The target was the stress-response A/B barrel domain-containing protein from Microbacterium.

Target sequence: MIRHIVMFQLASSDPAEKDAQVARAKTELEALVGVVPGLRSMEVTRNGAYEGANMDFMLVADFDDLAALEAYQVHPEHEKVAAYIGTIRSGRAAIDFEV

Starting antibody Fv, numbered sequentially along each chain: VH: QITLKESGPTLVKPTQTLTLTCTVSGFSLTSYRVNWIRQPPGKALEWLGVILLAGYAGYNAAFMSRLTITKDNSKNQVVLTMNNMDPVDTATYYCARIDLRLDGKKFDYWGQGTLVTVSS VL: DIQMTQSPSSLSASVGDRVTITCKASQDINIYLAWYQQKPGKAPKLLIYDASTRFTGVPDRFSGSGYGTDFTFTISSLQPEDIATYFCQQAIHYPATFGQGTKLEIK

Computed backbone of the complex, before any changes:
């Protein structure tokens, strides 16, 4: 099983706007479970400390294997969410590992 | 030195299968995505698909039923197969790479291109 | 799919002129826009990515700007070697989509 962790920094400096953006990202990312084959779980978490110093939110997703993770990266429903997130983020970092 | 080179040029008859090989040098197929893009004469570029780092392929929906992209990391080769060729598929075909360390899906290095002509 | 609309389709200018080309996306693409130069019979070359960042080795006379849906590419002082077709590409998601190009000629 592959665990996929991505952290995002948002371009906005308005806390209310950031919260709304993360709420939408959470709704749309977590809705991919049951739509994207081989995606077992998705959890989106808003940063809770060191605002301005830390990244703004993260996702933790589990996939059946590396092939499932790659299928996700080109899946049309994922691409719609990725396009939205692409319009709001200013930074991204990721790790992928076996569990 | 980073290079990509498409096989060819190629003449195919309508309904035949096209096979193109992109040979790469100066980078690893385990670290960079390679894409296929074509340009019909006098027209805009059309993205065909991508081969991802672990070998999964993504395709443009318009070509998906006819298109297969594979790779062999040890041979530095990415292979495009397109079935049921038609005269409208006449174009210059390019392979191009994306650097995953850079954000976004921009194509930093391109092959020279290969002309594929589809005619009787 | 995100449509990329480029204008003008062709442009004629003199050496030393300032040249401006525009590109419009059918939806918000943030800064994820690339500009390419394609000389006749040659592969495209990346000039600008992320709307305004010059790729390695690209001369300072080439620049880009824009955000969201409206983008501009500028050659500050046109040189004879700049005869080419220029096109934009949205880089935000698959499928990658390209503008139809602007053919630049020297008077």
């Amino acid at each position: 099983m592959i665990r996929h962790i991505v952290m995002f920094q948002l371009a906005s400096s308005d806390p209310a706007e950031k919260d709304a953006q993360v709420a939408r990202a959470k709704t749309e990312l977590e809705a991919l479970v049951g739509v994207v084959p081989g995606l077992r779980s998705m959890e989106v978490t808003r940063n809770g400390a060191y605002e301005g110093a830390n990244m703004d939110f993260m996702l933790v997703a589990d996939f059946d294997d590396l092939a499932a993770l790659e299928a996700y990266q080109v899946h049309p429903e994922h691409e719609k969410v990725a396009a939205y997130i692409g319009t709001i983020r200013s930074g991204r970092a990721a790790i992928d590992f076996e569990v | 030195q980073i290079t990509l080179k498409e096989s060819g040029p190629t003449l195919v008859k309508p309904t035949q299968t096209l096979t193109l090989t992109c040979t790469v040098s100066g980078f690893s197929l385990t670290s960079y995505r390679v894409n296929w893009i074509r340009q019909p004469p006098g027209k805009a570029l059309e993205w065909l698909g991508v081969i991802l780092l672990a070998g999964y392929a993504g395709y443009n929906a318009a070509f998906m039923s006819r298109l297969t992209i594979t790779k062999d990391n040890s041979k530095n080769q990415v292979v495009l197969t397109m079935n049921n060729m038609d005269p409208v598929d006449t174009a210059t075909y390019y392979c191009a790479r994306i650097d995953l360390r850079l954000d976004g899906k921009k194509f930093d290095y391109w092959g020279q291109g290969t002309l594929v002509t589809v005619s009787s | 799919d995100i449509q990329m609309t480029q204008s003008p389709s062709s442009l004629s200018a003199s050496v030393g002129d300032r040249v401006t080309i525009t590109c419009k996306a059918s939806q918000d693409i943030n800064i994820y826009l690339a500009w390419y130069q394609q000389k006749p019979g040659k592969a495209p070359k990346l000039l600008i990515y992320d709307a305004s960042t010059r790729f390695t080795g690209v001369p300072d006379r080439f620049s880009g700007s824009g955000y969201g849906t409206d983008f501009t590419f500028t050659i500050s002082s046109l040189q004879p070697e700049d005869i080419a077709t220029y096109f934009c590409q949205q880089a935000i998601h698959y499928p990658a989509t390209f503008g139809q190009g602007t053919k630049l000629e020297i008077k």

All structures and binding effects described here were predicted by computation, and none was measured experimentally.

## Candidate 1

The binder was altered by VH p.Ala54Val, which loosened its predicted grip on the target. Both alanine and valine at this CDR-H2 position lay against target Leu66 and Glu70 and made a backbone hydrogen bond to Glu70. The contacts did not explain the loss, although a β-branched residue may have suited the loop less well. The starting design remained the parent sequence.

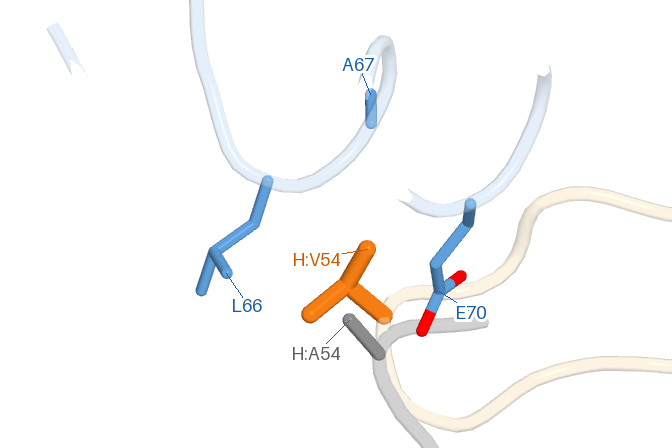
VH p.Ala54Val is shown with the old side chain in gray, the new one in orange, and target Leu66, Ala67 and Glu70 in blue. Each close-up shows one of several predicted models, with close polar atoms joined by dashes; the discussion ignores those that don't recur across predictions.

## Candidate 2

Predicted binding after VL p.Asp28Asn remained comparable. The neutral amide in CDR-L1 rested on target Thr87 as the carboxylate had, and nearby VL Asn30 gained a hydrogen bond to the backbone of target Arg89. That bond brought no evident benefit, and the change was not kept.

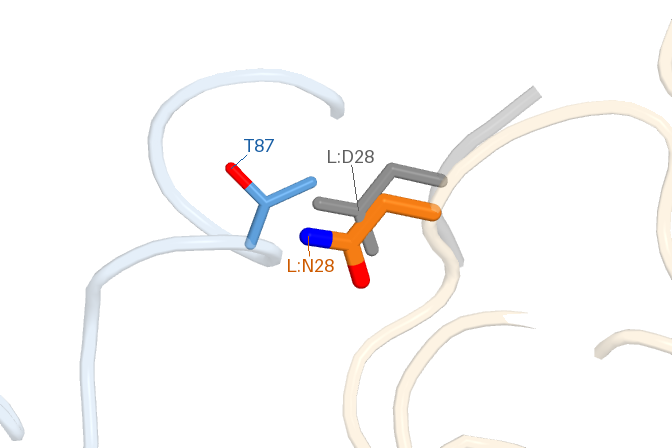
VL p.Asp28Asn is shown beside target Thr87.

## Candidate 3

The VL p.Asp28Glu variant was predicted to bind much like the parent sequence. Glutamate kept the charge, added one methylene and still touched target Thr87. Together with candidate 2, this suggested that neither charge nor exact length mattered much here. VL Asp28 was retained.

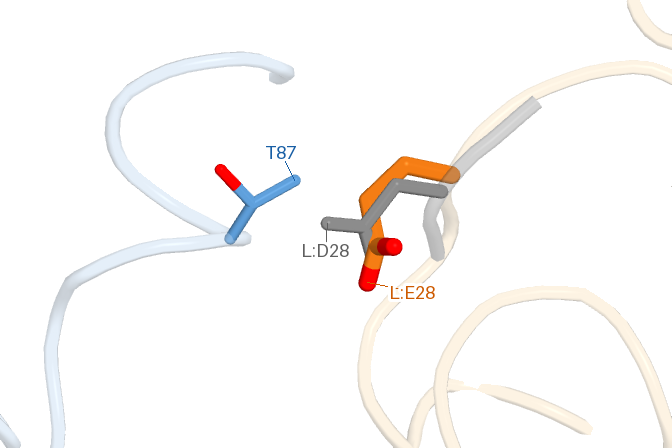
VL p.Asp28Glu is shown beside target Thr87.

## Candidate 4

Introducing VH p.Tyr56Trp and VL p.Asn30Ser greatly loosened the modelled grip. VH Tyr56 had covered target Glu70, Ala71 and Val74, with a backbone hydrogen bond to Glu70, while VL Asn30 had hydrogen-bonded to the backbone of target Gly86 and Thr87. The variant could not be placed reliably on the target. The indole may have been too bulky or the serine too short, but their effects were not separated, and both were discarded.

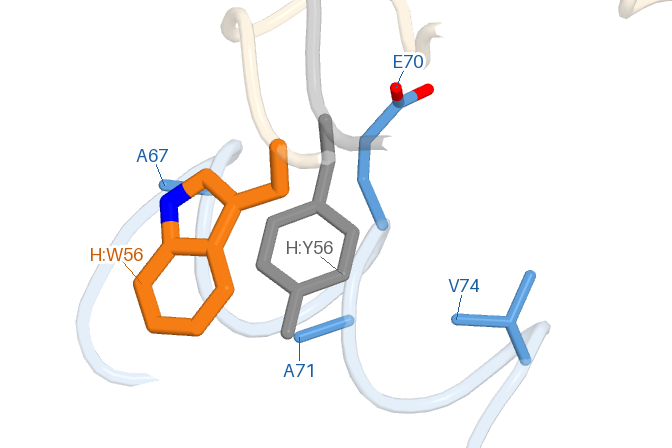
VH p.Tyr56Trp is shown with target Ala67, Glu70, Ala71 and Val74.

## Candidate 5

Computed binding after VL p.Asn30Tyr improved. The asparagine's hydrogen bonds to the target backbone gave way to an aromatic ring lying across target Ala83, Tyr84 and Thr87. VL Tyr32 gained packing and a hydrogen bond to the backbone at target Ala83, and VH Lys105 formed a salt bridge with target Glu79. Meanwhile, VL Asp28 left target Thr87, and VL Tyr32 and Ile92 left target Gly86. Broader coverage of the helix and the new polar contacts probably outweighed these losses. This candidate became the parent sequence.

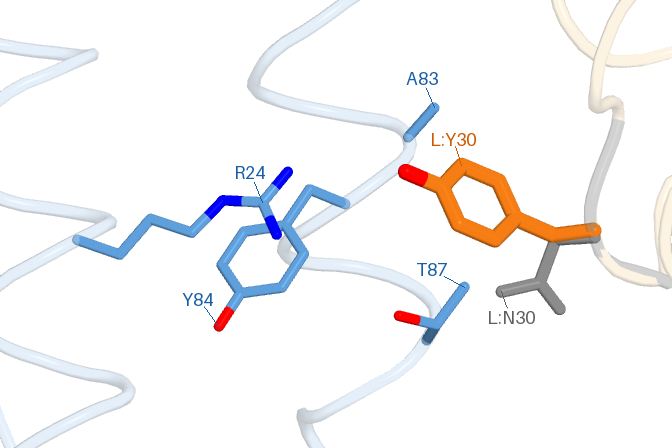
VL p.Asn30Tyr is shown with target Arg24, Ala83, Tyr84 and Thr87, with the old binder superposed on the new pose.

## Candidate 6

The VL p.Tyr32Asn variant was expected to bind far worse. The CDR-L1 tyrosine had contacted target Ala83 and Thr87 and hydrogen-bonded to the Ala83 backbone. No dependable complex emerged with asparagine, which presumably lacked the reach and surface to replace the ring. The change was dropped.

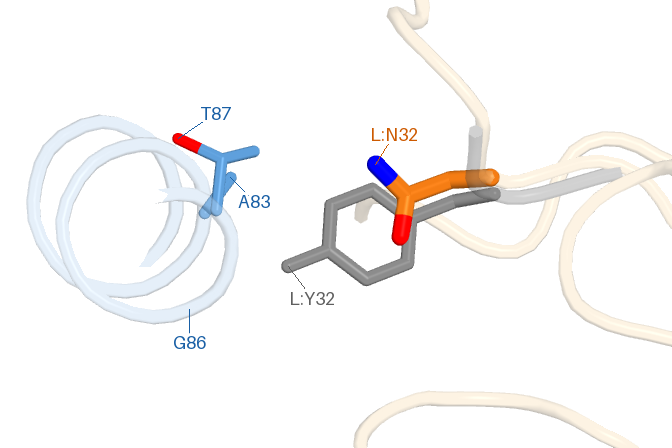
VL p.Tyr32Asn is overlaid on the earlier pose beside target Ala83, Gly86 and Thr87.

## Candidate 7

The binder was altered by VL p.Tyr30Asp, and its predicted hold weakened sharply. The ring spanning target Ala83, Tyr84 and Thr87 was removed, and the binding mode became uncertain. A short carboxylate, costly to strip of water, was probably a poor match for this largely nonpolar patch. VL Tyr30 stayed.

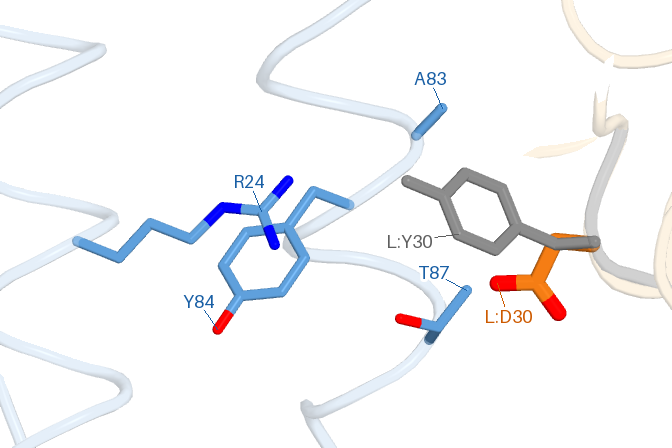
VL p.Tyr30Asp is overlaid on the earlier pose beside target Arg24, Ala83, Tyr84 and Thr87.

## Candidate 8

Modelled binding after VH p.Leu52Arg and VL p.Tyr32Phe deteriorated severely. VH Leu52 had rested against target Glu70 and Val74, and VL Tyr32 against target Ala83 and Thr87. The variant introduced a long, charged side chain at one site and removed a hydroxyl at the other. With no trustworthy structure, this candidate alone could not show which mattered. Neither change was carried forward.

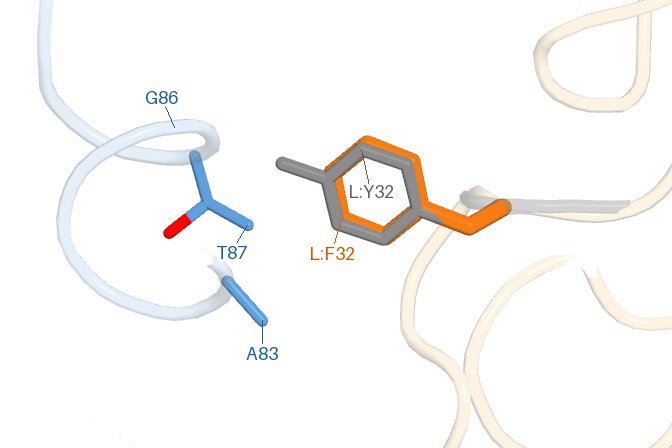
VL p.Tyr32Phe is overlaid on the earlier pose beside target Ala83, Gly86 and Thr87.

## Candidate 9

The variant with VH p.Leu52Phe and VH p.Leu53Val was predicted to bind much more weakly. In the parent sequence, the first leucine touched target Glu70 and Val74, and the backbone of the second hydrogen-bonded to Glu70. New contacts could not be assigned with confidence. Added bulk, β-branching or both may have disturbed CDR-H2, and the pair was set aside.

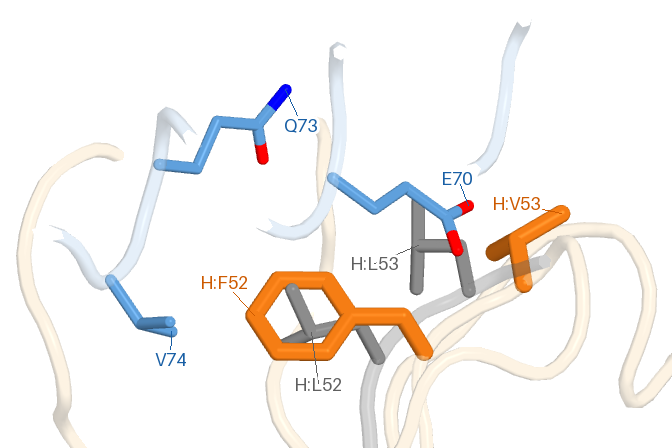
VH p.Leu52Phe and VH p.Leu53Val are shown with target Glu70, Gln73 and Val74.

## Candidate 10

Altering the binder by VL p.Tyr32Phe alone left its computed grip about as it was. Phenylalanine lost the hydrogen bond to target Ala83 but lay against Ala83, Gly86 and Thr87. The ring thus appeared more important than the hydroxyl, which pointed to VH p.Leu52Arg as the likelier cause of the loss in candidate 8. The parent sequence was unchanged.

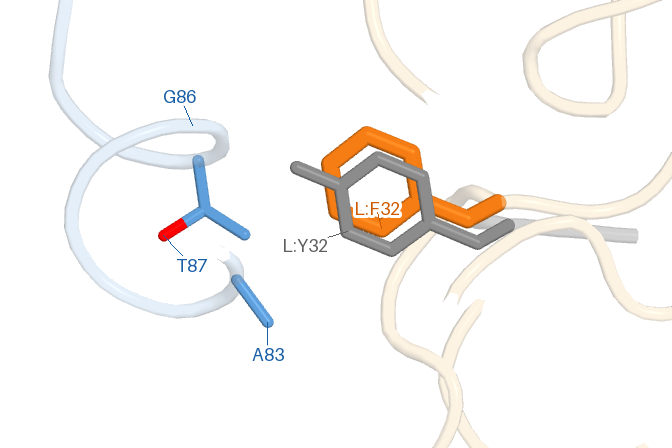
VL p.Tyr32Phe is shown with target Ala83, Gly86 and Thr87.

## Candidate 11

Predicted binding after VH p.Arg33Leu and VL p.Tyr32Arg deteriorated greatly. VH Leu33 made no stable contact in place of the arginine's hydrogen bond to target Gln73. VL Arg32 still touched target Ala83, but left Thr87 and hydrogen-bonded to the Ala82 backbone instead. The binder shifted, gaining contacts with target Glu70, Gln73 and Arg92, while VH Leu52 lost its packing against target Val74, as did VH Ala54 against target Leu66 and Glu70. Removal of the ring may have contributed, as in candidate 6, but was not isolated. Both changes were rejected.

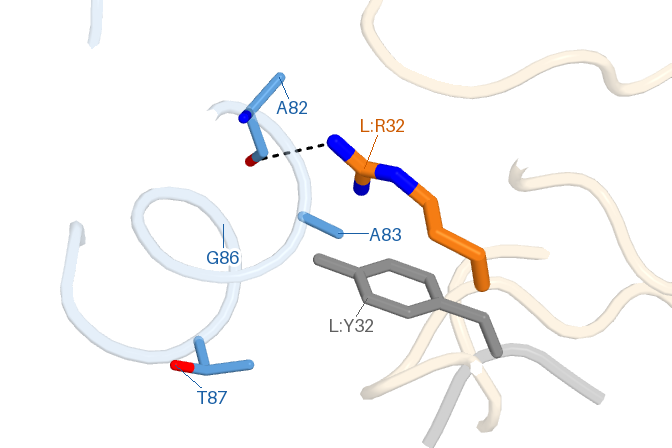
VL p.Tyr32Arg is shown with target Ala82, Ala83, Gly86 and Thr87.

## Candidate 12

For the VH p.Tyr56Ser variant, the modelled interface was far weaker. No reliable arrangement was found once the ring covering target Glu70, Ala71 and Val74 was gone. Because serine could in principle make the same backbone hydrogen bond, lost side-chain packing was the likelier explanation. VH Tyr56 was retained.

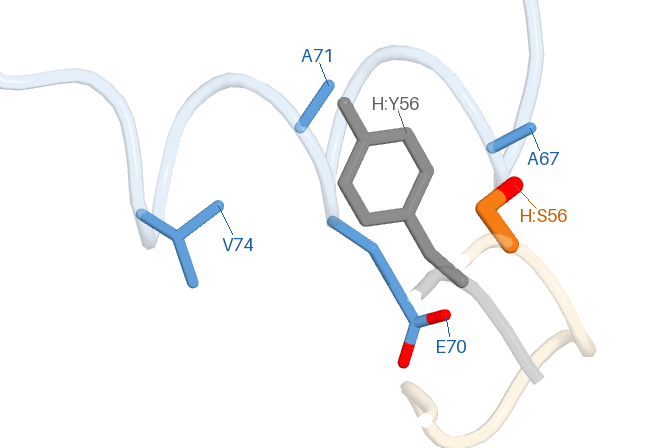
VH p.Tyr56Ser is shown with target Ala67, Glu70, Ala71 and Val74.

## Candidate 13

The binder was altered by VH p.Arg33Tyr, which tightened its predicted grip. The CDR-H1 arginine had hydrogen-bonded to target Gln73, whereas tyrosine only grazed it, so the contacts did not account for the gain. Replacing a flexible, charged side chain possibly lowered the cost of forming the interface. This candidate became the parent sequence.

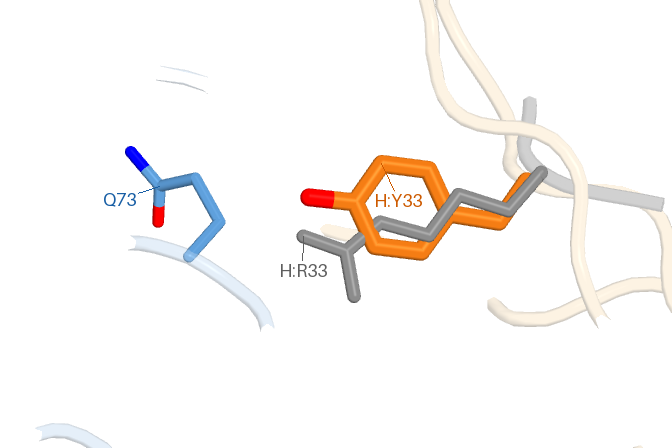
VH p.Arg33Tyr is shown beside target Gln73.

## Candidate 14

Computed binding after VH p.Leu53Pro and VL p.Ile31Phe improved. Proline, which has no backbone NH, gave up the hydrogen bond to target Glu70 and scarcely reached that residue. VL Phe31 settled against target Thr87, whereas isoleucine had made no lasting contact, and VL Tyr32 lost its own contact with Thr87. New aromatic packing, a stiffer CDR-H2 or both could have been responsible. Both changes entered the parent sequence.

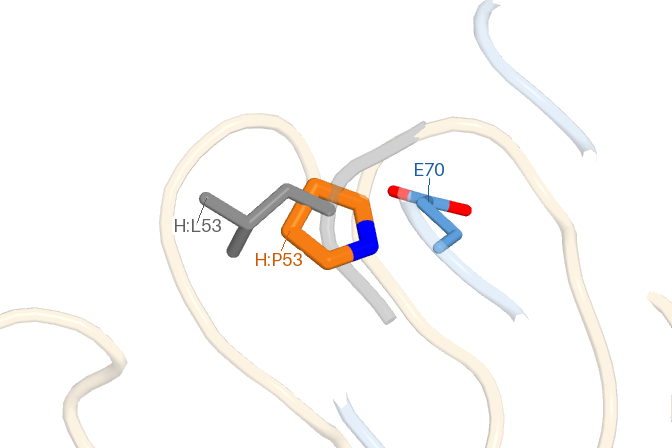
VH p.Leu53Pro is shown beside target Glu70.

## Candidate 15

The variant with VH p.Arg101Leu and VL p.Tyr30Asp was expected to bind far worse. VH Arg101 in CDR-H3 had made no persistent contact, whereas VL Tyr30 had covered target Ala83, Tyr84 and Thr87. The variant's placement was unresolved. Candidate 7 suggested that the aspartate sufficed to explain the loss, leaving the leucine's effect unknown. Neither was kept.

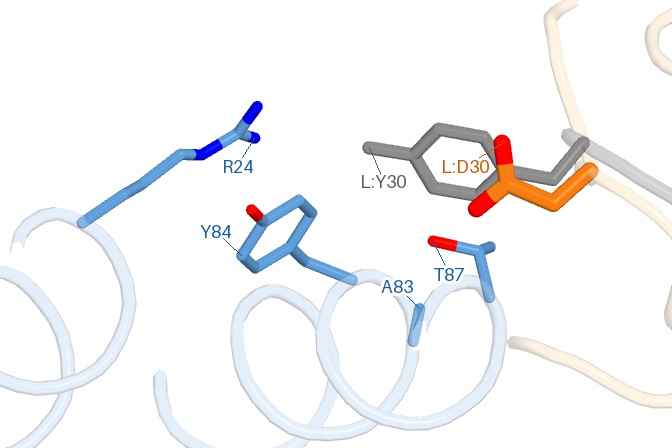
VL p.Tyr30Asp is shown with target Arg24, Ala83, Tyr84 and Thr87.

## Candidate 16

Introducing VH p.Pro53Glu and VL p.Tyr94Phe greatly loosened the modelled hold. VL Phe94 in CDR-L3 preserved the tyrosine's contact with target Val74 and its backbone hydrogen bond to target Glu79. VH Glu53 touched target Leu66 and restored a backbone hydrogen bond to Glu70. However, VH Leu52 parted from target Val74, VH Ala54 stopped packing against target Glu70, and VH Gly55 lost its hydrogen bond to that glutamate. Charge repulsion may have unsettled CDR-H2, although neither change was tested alone. Both were discarded.

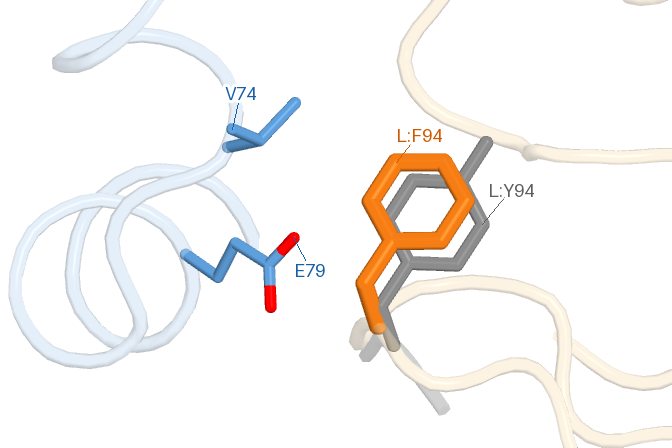
VL p.Tyr94Phe is shown with target Val74 and Glu79.

## Candidate 17

Predicted binding after VL p.Tyr30Val deteriorated. Valine merely brushed target Thr87 and no longer reached Ala83 or Tyr84. Target Glu79 gained packing from VH Lys105 and a hydrogen bond from VL His93, but these apparently did not compensate. Hydrophobicity without the ring's reach seemed insufficient, and the change was not adopted.

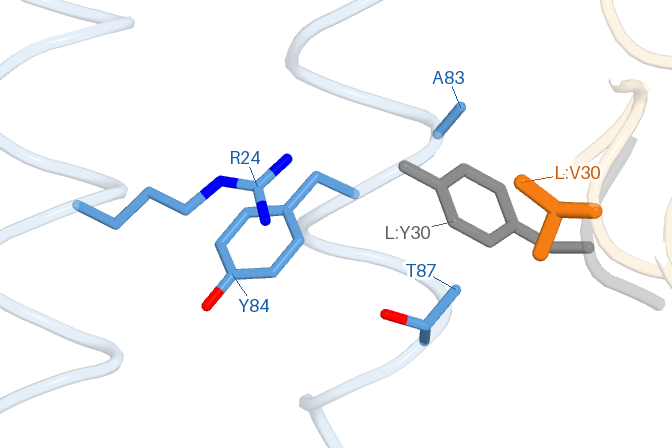
VL p.Tyr30Val is shown with target Arg24, Ala83, Tyr84 and Thr87.

## Final design and target preferences

Candidate 14 was the best overall, carrying VH p.Arg33Tyr, VH p.Leu53Pro, VL p.Asn30Tyr and VL p.Ile31Phe. It was predicted to bind far better than the starting design, with a confidently modelled interface.

Final sequence: VH: QITLKESGPTLVKPTQTLTLTCTVSGFSLTSYYVNWIRQPPGKALEWLGVILPAGYAGYNAAFMSRLTITKDNSKNQVVLTMNNMDPVDTATYYCARIDLRLDGKKFDYWGQGTLVTVSS VL: DIQMTQSPSSLSASVGDRVTITCKASQDIYFYLAWYQQKPGKAPKLLIYDASTRFTGVPDRFSGSGYGTDFTFTISSLQPEDIATYFCQQAIHYPATFGQGTKLEIK

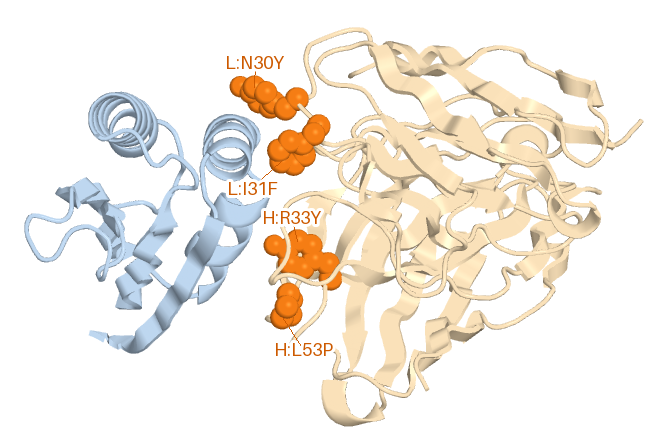
The final complex is shown with the target in pale blue, the binder in pale orange, and side chains that differ from the start as orange spheres.

The predictions favored aromatic coverage of two helical patches. At target Ala83, Tyr84 and Thr87, they favored tyrosine at VL 30 and either tyrosine or phenylalanine at VL 32. At target Leu66 to Val74, they favored VH Leu52, a small VH Ala54 and VH Tyr56, with the backbone of VH 54 to 56 hydrogen-bonding to target Glu70. Tyrosine was preferred to arginine at VH 33, while VH Pro53 and VL Phe31 were supported only as a pair. VL 92 to 94 and two salt bridges, VH Asp103 to target Arg89 and VH Lys105 to target Glu79, completed the interface but were not probed individually.

VL 28 tolerated conservative changes without predicted gain. The predictions argued against smaller, nonaromatic replacements for the rings at VL 30, VL 32 and VH 56, against valine at VH 54 and, more tentatively, against charged residues at VH 52 or 53.